# Designing a minibinder for CheW

The target is chemotaxis protein CheW from Trichocoleus.

Target sequence: MLMLLFAIDDERYALESQQVVEVLPLIGLTKPHQAPAYVSGLLHYRGHMVPVVDLCQRVRRRPCRSYLSTRIIVARFLSAENQTQILGLLAERVTQTFNTSSATLVPAGMVVDTAPYLGKRLMDTQGVIQCLDVEHLLSPVQLPPTQVIDLPVVQ

Starting binder sequence: MDELKEFLKFFFYNAKIEEAEEKEENGEKFYEVKATSYYFSFDYKSVYTVHLYEDGEFLIVGEEQ

Here is the predicted structure of the unmutated complex.
């Protein structure tokens, strides 16, 4: 199956291509009044205000660099309420896809980093690829008390 | 060509394929595709050069913004 590759600190991360709605260039975002540090802004996308998670800030506590290959991945996922929602992901080196037929699953017992948004790990000839679990990238506990970031529901 | 459009649609939604040329390097065949994406809500254009391989993988090898 095809996966979209991207990078955080020279480590390869991936998202299933079926979850990708569209990949946008790095464009200006509307700054929220209050939001967790890893929310870089709000994207006006097809009539929705979509929060954008800065993946470098979320995972490594530093913002993405503004490279030409830094992009916004508009992704869909099923919520706990079984509704399809969308979220923006700001990521570095969004330049290629990867076919999982050439990779092997890394056993779970060999992984030290176990954050909720980390999915399975794959291994190919060039090393490890860390899959993301998009539905766990936003934490309700970290949202500002006076502002709730509602994820748009699509169908 | 329909495979090219289907493959590019999730990355380059509403992209126009300008050129596509079959190439071979080191015994590996691929298409080199030049595509223009228009992001109408942002009045923004990006021009990409993409290598598309037989297994459905692609690699962006050039971009202009």
């Amino acid at each position: 199956m095809l996966m979209l590759l991207f990078a955080i600190d020279d480590e390869r991360y991936a998202l299933e291509s079926q979850q990708v709605v569209e990949v946008l260039p790095l464009i200006g975002l509307t700054k929220p009044h209050q939001a967790p540090a890893y929310v870089s802004g709000l994207l006006h996308y097809r009539g929705h205000m979509v929060p954008v998670v800065d993946l470098c800030q979320r995972v490594r506590r530093r913002p993405c660099r503004s490279y030409l290959s830094t992009r916004i991945i508009v992704a869909r996922f099923l919520s706990a309420e079984n509704q399809t929602q969308i979220l923006g992901l700001l990521a570095e080196r969004v330049t290629q896809t990867f076919n999982t037929s050439s990779a092997t699953l890394v056993p779970a017992g060999m992984v030290v980093d176990t954050a909720p948004y980390l999915g399975k790990r794959l291994m190919d000839t060039q090393g490890v690829i860390q899959c993301l679990d998009v539905e766990h990238l936003l934490s309700p506990v970290q949202l500002p008390p006076t502002q709730v970031i509602d994820l748009p529901v699509v169908q | 060509m329909d495979e090219l459009k289907e493959f590019l649609k999730f990355f380059f939604y509403n992209a126009k394929i300008e050129e596509a040329e079959e190439k071979e390097e080191n015994g590996e065949k691929f298409y080199e595709v030049k595509a223009t994406s228009y992001y109408f809500s942002f009045d923004y254009k990006s021009v990409y050069t993409v290598h598309l391989y037989e297994d459905g993988e692609f690699l962006i090898v050039g971009e202009e913004q």

All structures and binding effects here are computational predictions, with no experimental measurements behind them.

## The binder's middle loop and nearby strands

Problem: The first mutant has leucine in place of Tyr39, serine in place of Phe42 and serine in place of Asp55. Tyr39 rests on the target's Leu24 and Pro25, Phe42 meets its Leu24, Ile27 and Leu43, and Asp55 makes a backbone hydrogen bond to its Asn99. What do these swaps do to predicted affinity?

Solution: They lower it, so the starting design remains the current lead. The mutant cannot be placed reliably on the target. Removing aromatic rings from a hydrophobic patch may be responsible, but the swaps cannot be judged separately.

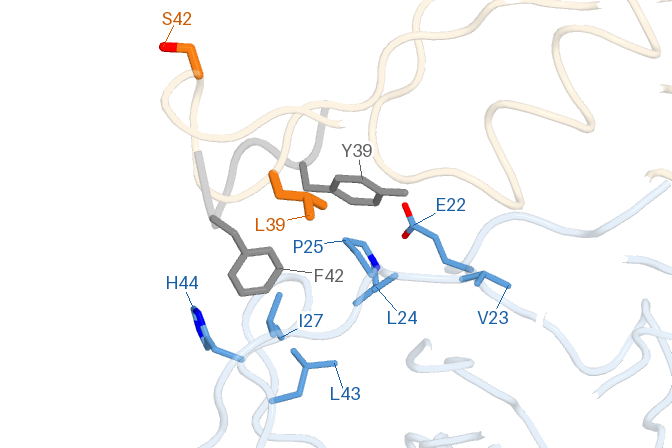
Leucine in place of Tyr39 and serine in place of Phe42 near the target's Leu24, Pro25, Ile27 and Leu43, with old side chains gray, new ones orange and target residues blue. The close-ups each come from a single predicted structure, whose polar contacts are dashed; the discussion ignores those that don't recur across predictions.

Problem: The binder's Tyr48 only grazes the target's Arg71. Is arginine in place of Tyr48 expected to increase affinity?

Solution: No; a decrease is expected, and Tyr48 stays. No dependable bound arrangement emerges. Repulsion between the arginines or a disturbed binder fold could explain this.

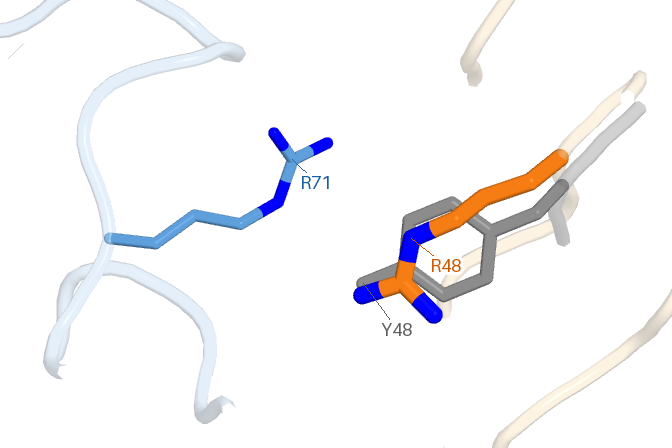
Arginine in place of Tyr48, with the target's Arg71.

Problem: The binder's Glu57 lies along the target's Thr97, Phe98 and Asn99, hydrogen bonding to the Asn99 backbone. What happens to binding with serine in place of Glu57?

Solution: It likely goes up, and this mutant becomes the current lead. Ser57 touches only Phe98. Elsewhere, the binder's Phe10 gains a backbone hydrogen bond with the target's Val23 and Asp55 settles against Asn99, while Tyr13 leaves the target's Arg46. A small, uncharged side chain may let the surfaces seat more comfortably.

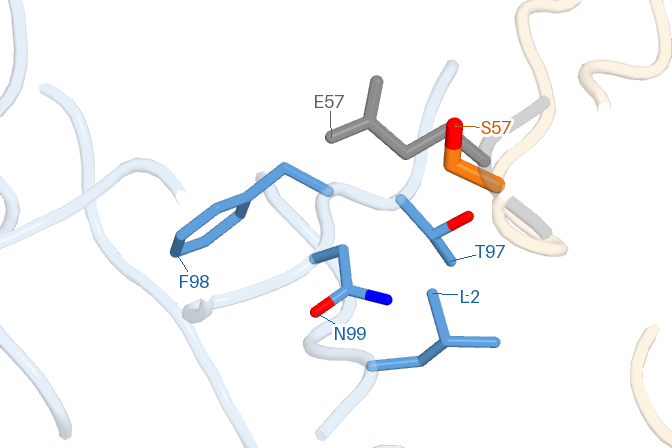
Serine in place of Glu57, with the target's Leu2, Thr97, Phe98 and Asn99.

Problem: This mutant has tyrosine in place of Phe40, isoleucine in place of Phe58 and lysine in place of Leu59. Phe40 has no lasting target contact, Phe58 covers the target's Gln96 and Thr97, and Leu59 touches Gln96. Is affinity predicted to be gained or lost?

Solution: It is predicted to be lost, and the swaps are dropped. Tyr40 still makes no steady contact, and Lys59 still meets Gln96. Ile58 keeps the backbone hydrogen bonds to Thr97 but loses the ring's packing, a plausible though unisolated cause.

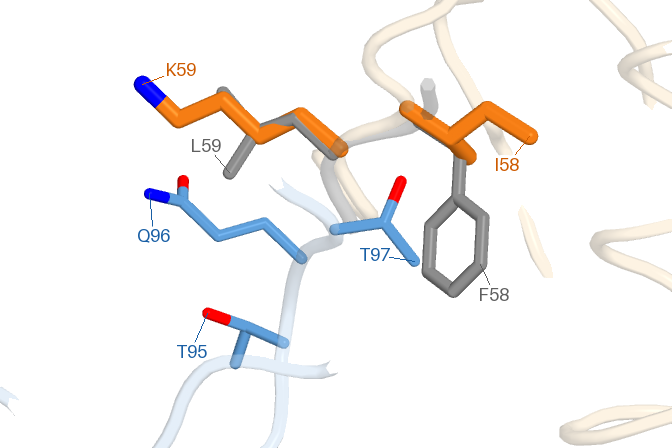
Isoleucine in place of Phe58 and lysine in place of Leu59, with the target's Thr95, Gln96 and Thr97.

Problem: The binder's Phe42 sits against the target's Leu24, Ile27 and Leu43. Does modelled binding survive tryptophan in place of Phe42 intact?

Solution: Yes, and it is predicted to improve, making this the current lead. Trp42 meets the same residues, and its larger ring probably covers their hydrophobic surface more fully. The binder's Tyr13 also returns to the target's Arg46, with a hydrogen bond.

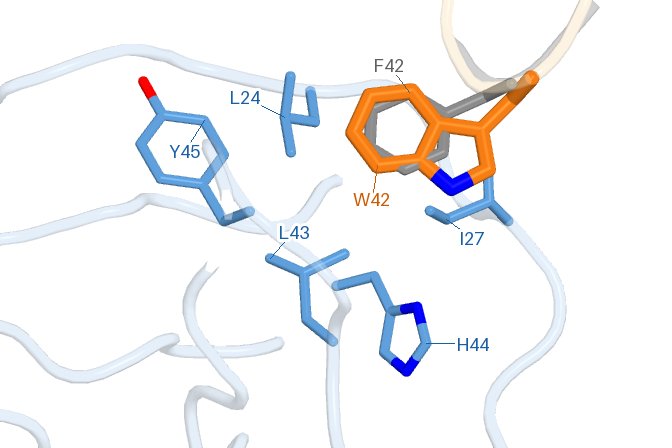
Tryptophan in place of Phe42, with the target's Leu24, Ile27, Leu43, His44 and Tyr45.

## The binder's N-terminal loop and fourth strand

Problem: Consider histidine in place of Phe11, leucine in place of Phe58 and alanine in place of Glu63. Phe11 contacts the target's Val23, Arg71 and Val94, Phe58 covers its Gln96 and Thr97, and Glu63 forms a salt bridge with its Arg71. What do the swaps do to predicted affinity?

Solution: They lower it sharply, and none is kept. How the mutant would bind is left uncertain. It gives up hydrophobic rings and a charge pair together, so any of these losses could matter.

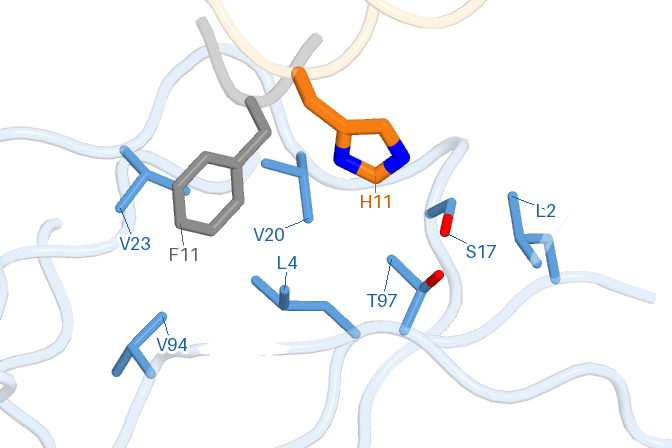
Histidine in place of Phe11, with target residues including Leu4, Val20, Val23 and Val94.

Problem: The binder's Phe58 lies over the target's Gln96 and Thr97, with backbone hydrogen bonds to Thr97. Is tryptophan in place of Phe58 expected to increase affinity?

Solution: No; little change is expected, and the current lead stands. Trp58 keeps those contacts and reaches the target's Leu4 and Thr95. The binder's Glu6 and Phe10 also gain packing, but Tyr13 loses its hydrogen bond to the target's Arg46, perhaps offsetting the gains.

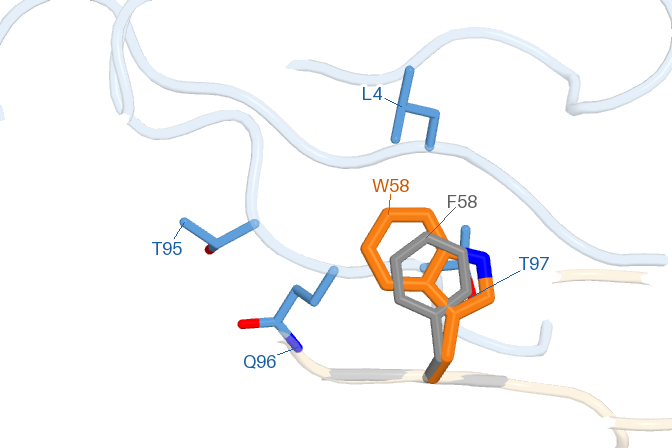
Tryptophan in place of Phe58, with the target's Leu4, Thr95, Gln96 and Thr97.

Problem: The binder's Phe11 nestles against the target's Val23, Arg71 and Val94. What happens to binding with arginine in place of Phe11?

Solution: It likely goes down, so Phe11 stays. Arg11 merely brushes Val23, while the binder's Tyr13 and Trp42 lose touch with the target's Arg46 and Leu43, respectively. A positive charge probably fits poorly among valines and beside another arginine.

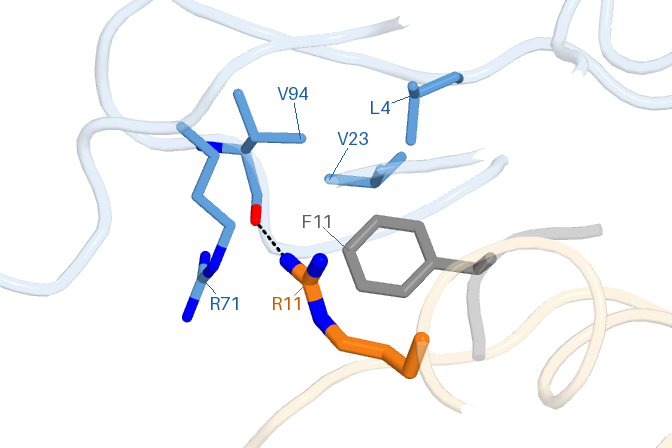
Arginine in place of Phe11, with the target's Leu4, Val23, Arg71 and Val94.

Problem: This mutant has proline in place of both Phe10 and Tyr13. Phe10 touches the target's Ser17 and Val20, while Tyr13 meets its Glu22 and hydrogen bonds to its Arg46. Does the mutant gain or lose predicted affinity?

Solution: It gains predicted affinity and becomes the current lead. Pro10 touches the target's Val154, and Pro13 keeps only Glu22. The binder's Phe11 now reaches Ser17 and Val20 and forms a backbone hydrogen bond with the target's Val23. Proline restricts the backbone, so the pair may hold the loop in a shape that seats Phe11 better; neither swap can be credited alone.

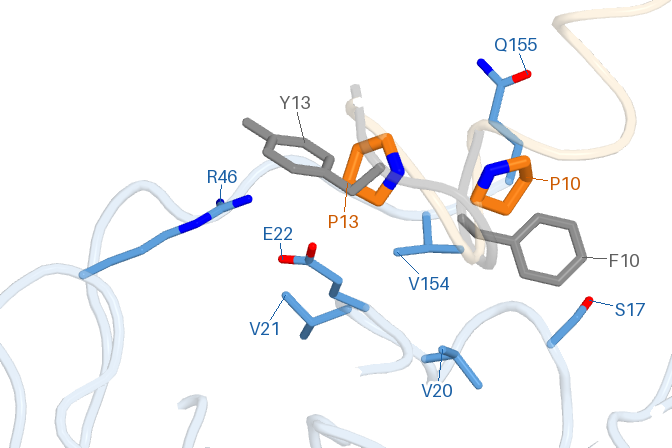
Proline in place of Phe10 and Tyr13, with target residues including Ser17, Val20, Glu22, Arg46 and Val154.

Problem: Take arginine in place of Pro10, methionine in place of Tyr44 and glutamine in place of Phe58. The outgoing residues touch the target's Val154, its Pro25, and its Gln96 and Thr97, respectively. Does modelled binding survive intact?

Solution: No, it is predicted to weaken greatly, and the current lead is unchanged. Arg10 meets the target's Ser17 and hydrogen bonds to its Gln155 backbone, and Met44 adds contact with its Ile27. Gln58 retains only the backbone bonds. Losing the ring at 58 or the stiffness at 10 may outweigh the new contacts.

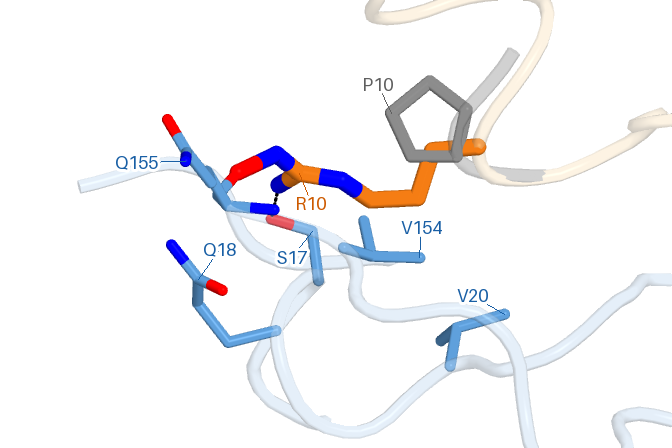
Arginine in place of Pro10, with the target's Ser17, Gln18, Val20, Val154 and Gln155.

## Around the binder's residues 56 to 59

Problem: The binder's Gly56 makes only glancing contact with the target's Leu2 and Thr97. What does arginine in place of Gly56 do to predicted affinity?

Solution: Nothing meaningful; predicted affinity holds steady, and glycine stays. Arg56 skims the same residues, suggesting that its side chain points mostly into solvent.

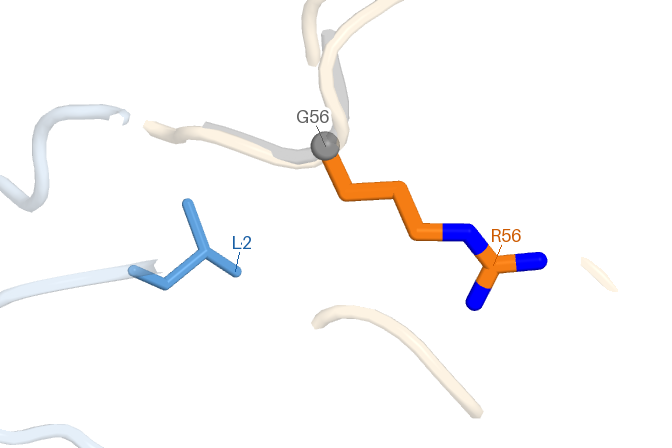
Arginine in place of Gly56, with the target's Leu2.

Problem: This mutant has glutamate in place of Ser41, tryptophan in place of Phe58 and arginine in place of Leu59. Ser41 has no consistent target contact, Phe58 covers the target's Gln96 and Thr97, and Leu59 touches Gln96. Is affinity expected to increase?

Solution: Yes, an increase is expected, and all three swaps enter the current lead. Trp58 extends to the target's Leu4 and Thr95, Arg59 keeps Gln96, and Glu41 lightly contacts the target's His44 and Arg46. The binder's Phe11 also reaches the target's Leu2. Broader packing and a favorable charge near Arg46 may both help. Trp58 alone made little difference earlier, so its value may depend on the other swaps or the proline-bearing loop.

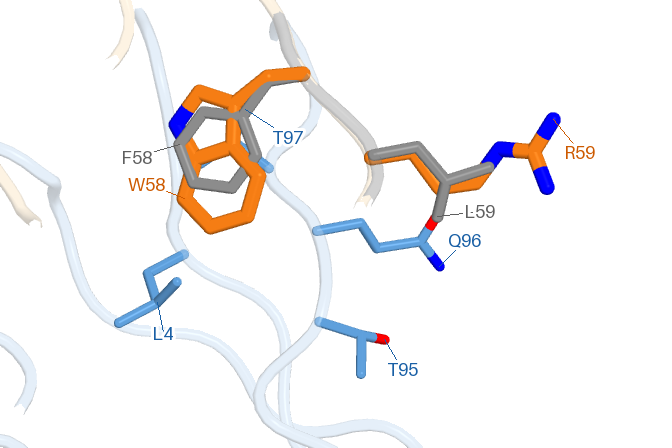
Tryptophan in place of Phe58 and arginine in place of Leu59, with the target's Leu4, Thr95, Gln96 and Thr97.

Problem: Consider leucine in place of Trp42, methionine in place of Ser57 and leucine in place of Trp58. On the target, Trp42 covers Leu24, Ile27 and Leu43, Ser57 touches Phe98, and Trp58 spans Leu4 and Thr95 through Thr97. What happens to binding?

Solution: It likely falls steeply, and the mutant is set aside. Leu42 reaches only Ile27, Met57 makes just faint contacts, and Leu58 keeps only its backbone bonds. The binder's Asp55 also leaves the target's Asn99. A new hydrogen bond from Glu41 to the target's Arg46 backbone apparently cannot make up for the lost packing.

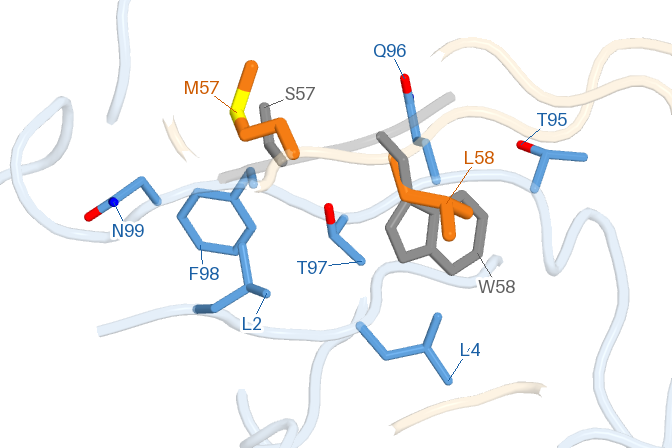
Leucine in place of Trp58 and methionine in place of Ser57, with the target's Leu2, Leu4 and Thr95 through Asn99.

Problem: The binder's Trp58 spans the target's Leu4, Thr95, Gln96 and Thr97. With tyrosine in place of Trp58, is predicted affinity gained or lost?

Solution: The predicted loss is large, so Trp58 stays. Tyr58 keeps Gln96 and Thr97 but misses Leu4 and Thr95. The binder's Phe11 loses the target's Leu2, and Tyr39 loses a hydrogen bond to the target's Val23 backbone. Since phenylalanine matched tryptophan earlier, ring size may not be the whole story: the hydroxyl may fit badly, or this version of the interface may depend more on tryptophan.

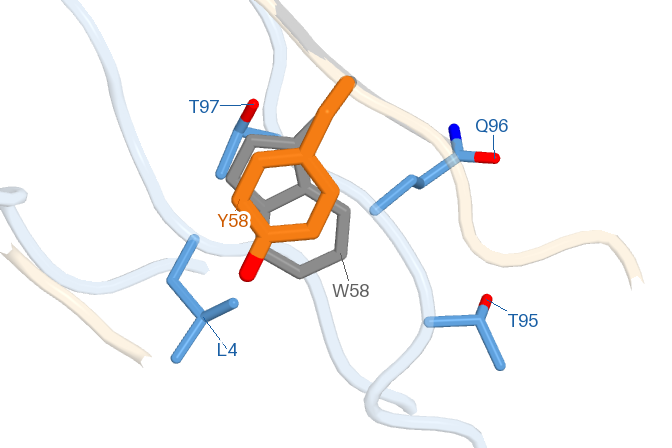
Tyrosine in place of Trp58, with the target's Leu4, Thr95, Gln96 and Thr97.

## The target's surface from Ser17 to Ile27

Problem: In the current lead, Phe11 sits among the target's Leu2, Leu4, Ser17, Val20, Val23 and Thr97. Does modelled binding survive arginine in place of Phe11 intact?

Solution: No, it is predicted to weaken severely, and Phe11 is retained. Arg11 hydrogen bonds to Ser17, touches Val20 and keeps the backbone bond with Val23, but abandons the other packing. The binder's Phe12, Tyr39 and Asp55 also lose contacts. Polar bonds seem a poor exchange for a ring in this largely hydrophobic pocket.

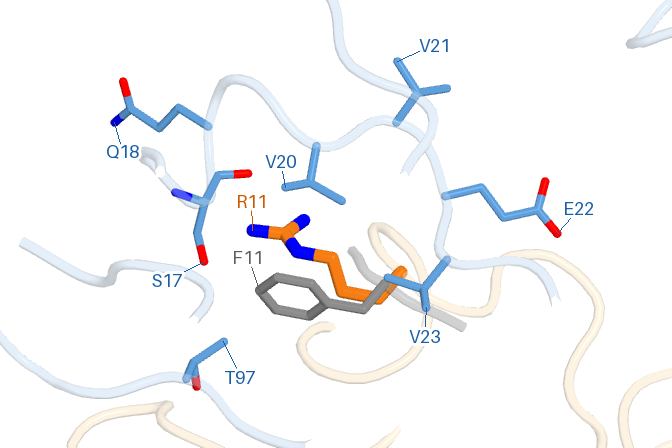
Arginine in place of Phe11, with target residues including Ser17, Val20, Val23 and Thr97.

Problem: The binder's Pro13 leans on the target's Glu22. What does arginine in place of Pro13 do to predicted affinity?

Solution: It lowers it, and Pro13 stays. Arg13 forms a salt bridge with Glu22, but the binder's Phe12 and Tyr39 lose their contacts with the target's Val23. Proline's hold on the loop's shape may be worth more than the charge pair.

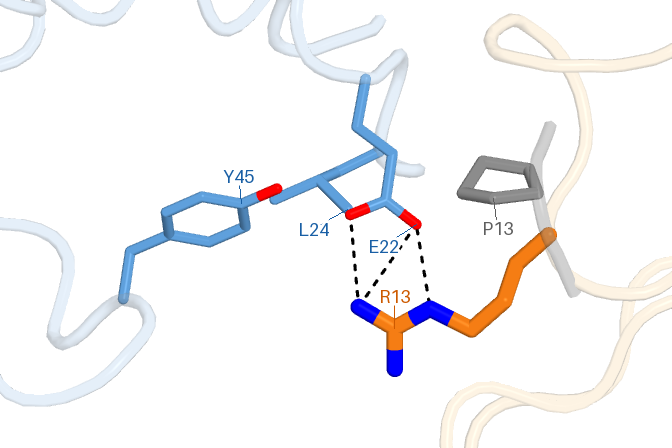
Arginine in place of Pro13, with the target's Glu22, Leu24 and Tyr45.

Problem: This mutant has methionine in place of Tyr44, which rests on the target's Pro25, and serine in place of Gly56, which skims its Leu2. Is affinity expected to increase?

Solution: No; essentially no change is expected, and neither swap is kept. Met44 touches Pro25 and the target's Ile27, while Ser56 stays peripheral. The binder's Glu41 and Trp42 gain contacts with the target's Arg46 and Tyr45, respectively. The contacts do not explain why these additions bring no benefit.

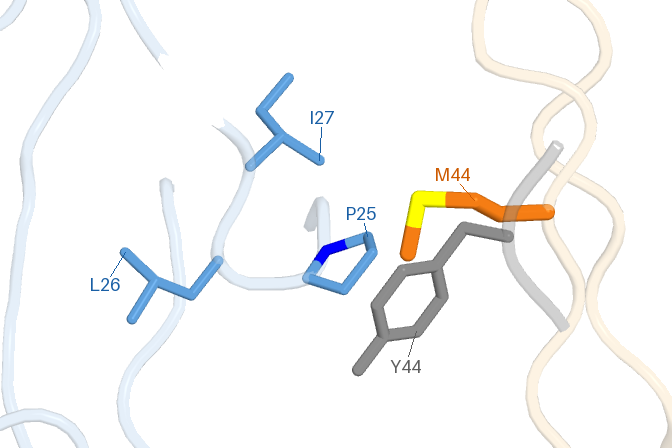
Methionine in place of Tyr44, with the target's Pro25, Leu26 and Ile27.

Problem: The binder's Trp42 covers the target's Leu24, Ile27 and Leu43. What happens to binding with valine in place of Trp42?

Solution: It likely drops a long way, so Trp42 stays. Val42 makes no sustained target contact, and the binder's Ile60 loses its packing against the target's Thr95. Valine is hydrophobic but probably too short to reach the patch.

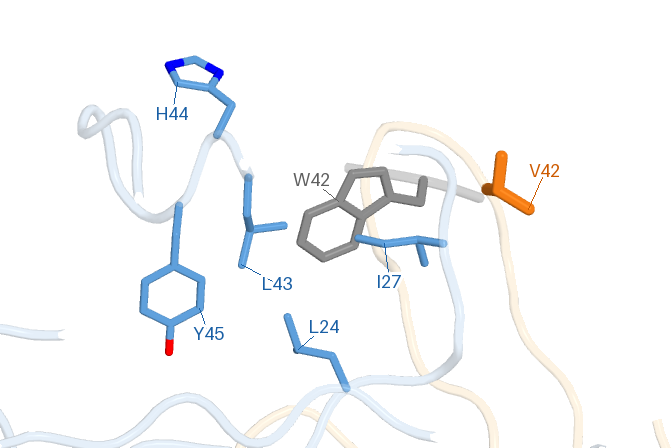
Valine in place of Trp42, with the target's Leu24, Ile27, Leu43, His44 and Tyr45.

## What CheW wants from a binder

The best design carries Pro10, Pro13, Glu41, Trp42, Ser57, Trp58 and Arg59. It is predicted to bind far better than the starting design, with a confidently modelled interface.

Final binder sequence: MDELKEFLKPFFPNAKIEEAEEKEENGEKFYEVKATSYYFEWDYKSVYTVHLYEDGSWRIVGEEQ

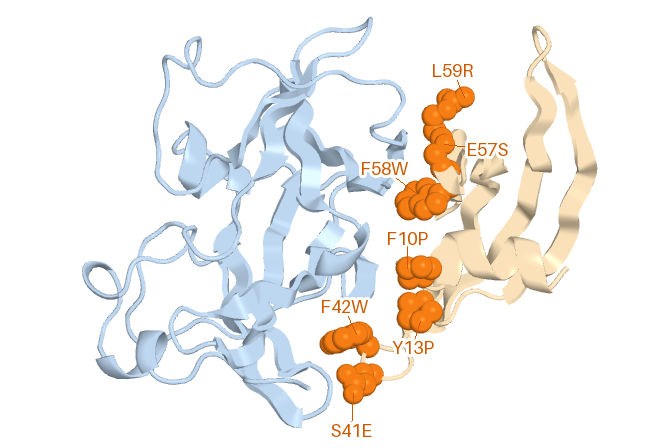
The whole final complex, with the target pale blue, the binder pale orange and side chains that differ from the start as orange spheres.

The predictions favor large hydrophobic rings at three binder positions. Phe11 fills the pocket around the target's Leu2, Leu4, Val20 and Val23, Trp42 covers its Leu24, Ile27 and Leu43, and Trp58 spans its Leu4 and Thr95 through Thr97. Backbone hydrogen bonds support these anchors, joining the binder's Phe11, Trp58 and Ile60 to the target's Val23, Thr97 and Thr95, respectively.

Around them, the predictions favor the proline pair at binder positions 10 and 13 and a small serine at 57. Position 56 appears tolerant, as does 44 toward methionine. Glu41 and Arg59 accompany a predicted gain but are never tested alone. The binder's Tyr39 against the target's Leu24 and Pro25, and its Glu63 salt bridge to the target's Arg71, are changed only within poorer combinations, so their individual worth is uncertain.

The predictions disfavor arginine at binder positions 11, 13 and 48, and smaller side chains replacing the tryptophans at 42 and 58. In these models, a new hydrogen bond or salt bridge does not repay the loss of an aromatic anchor or of the loop shape that seems to position it.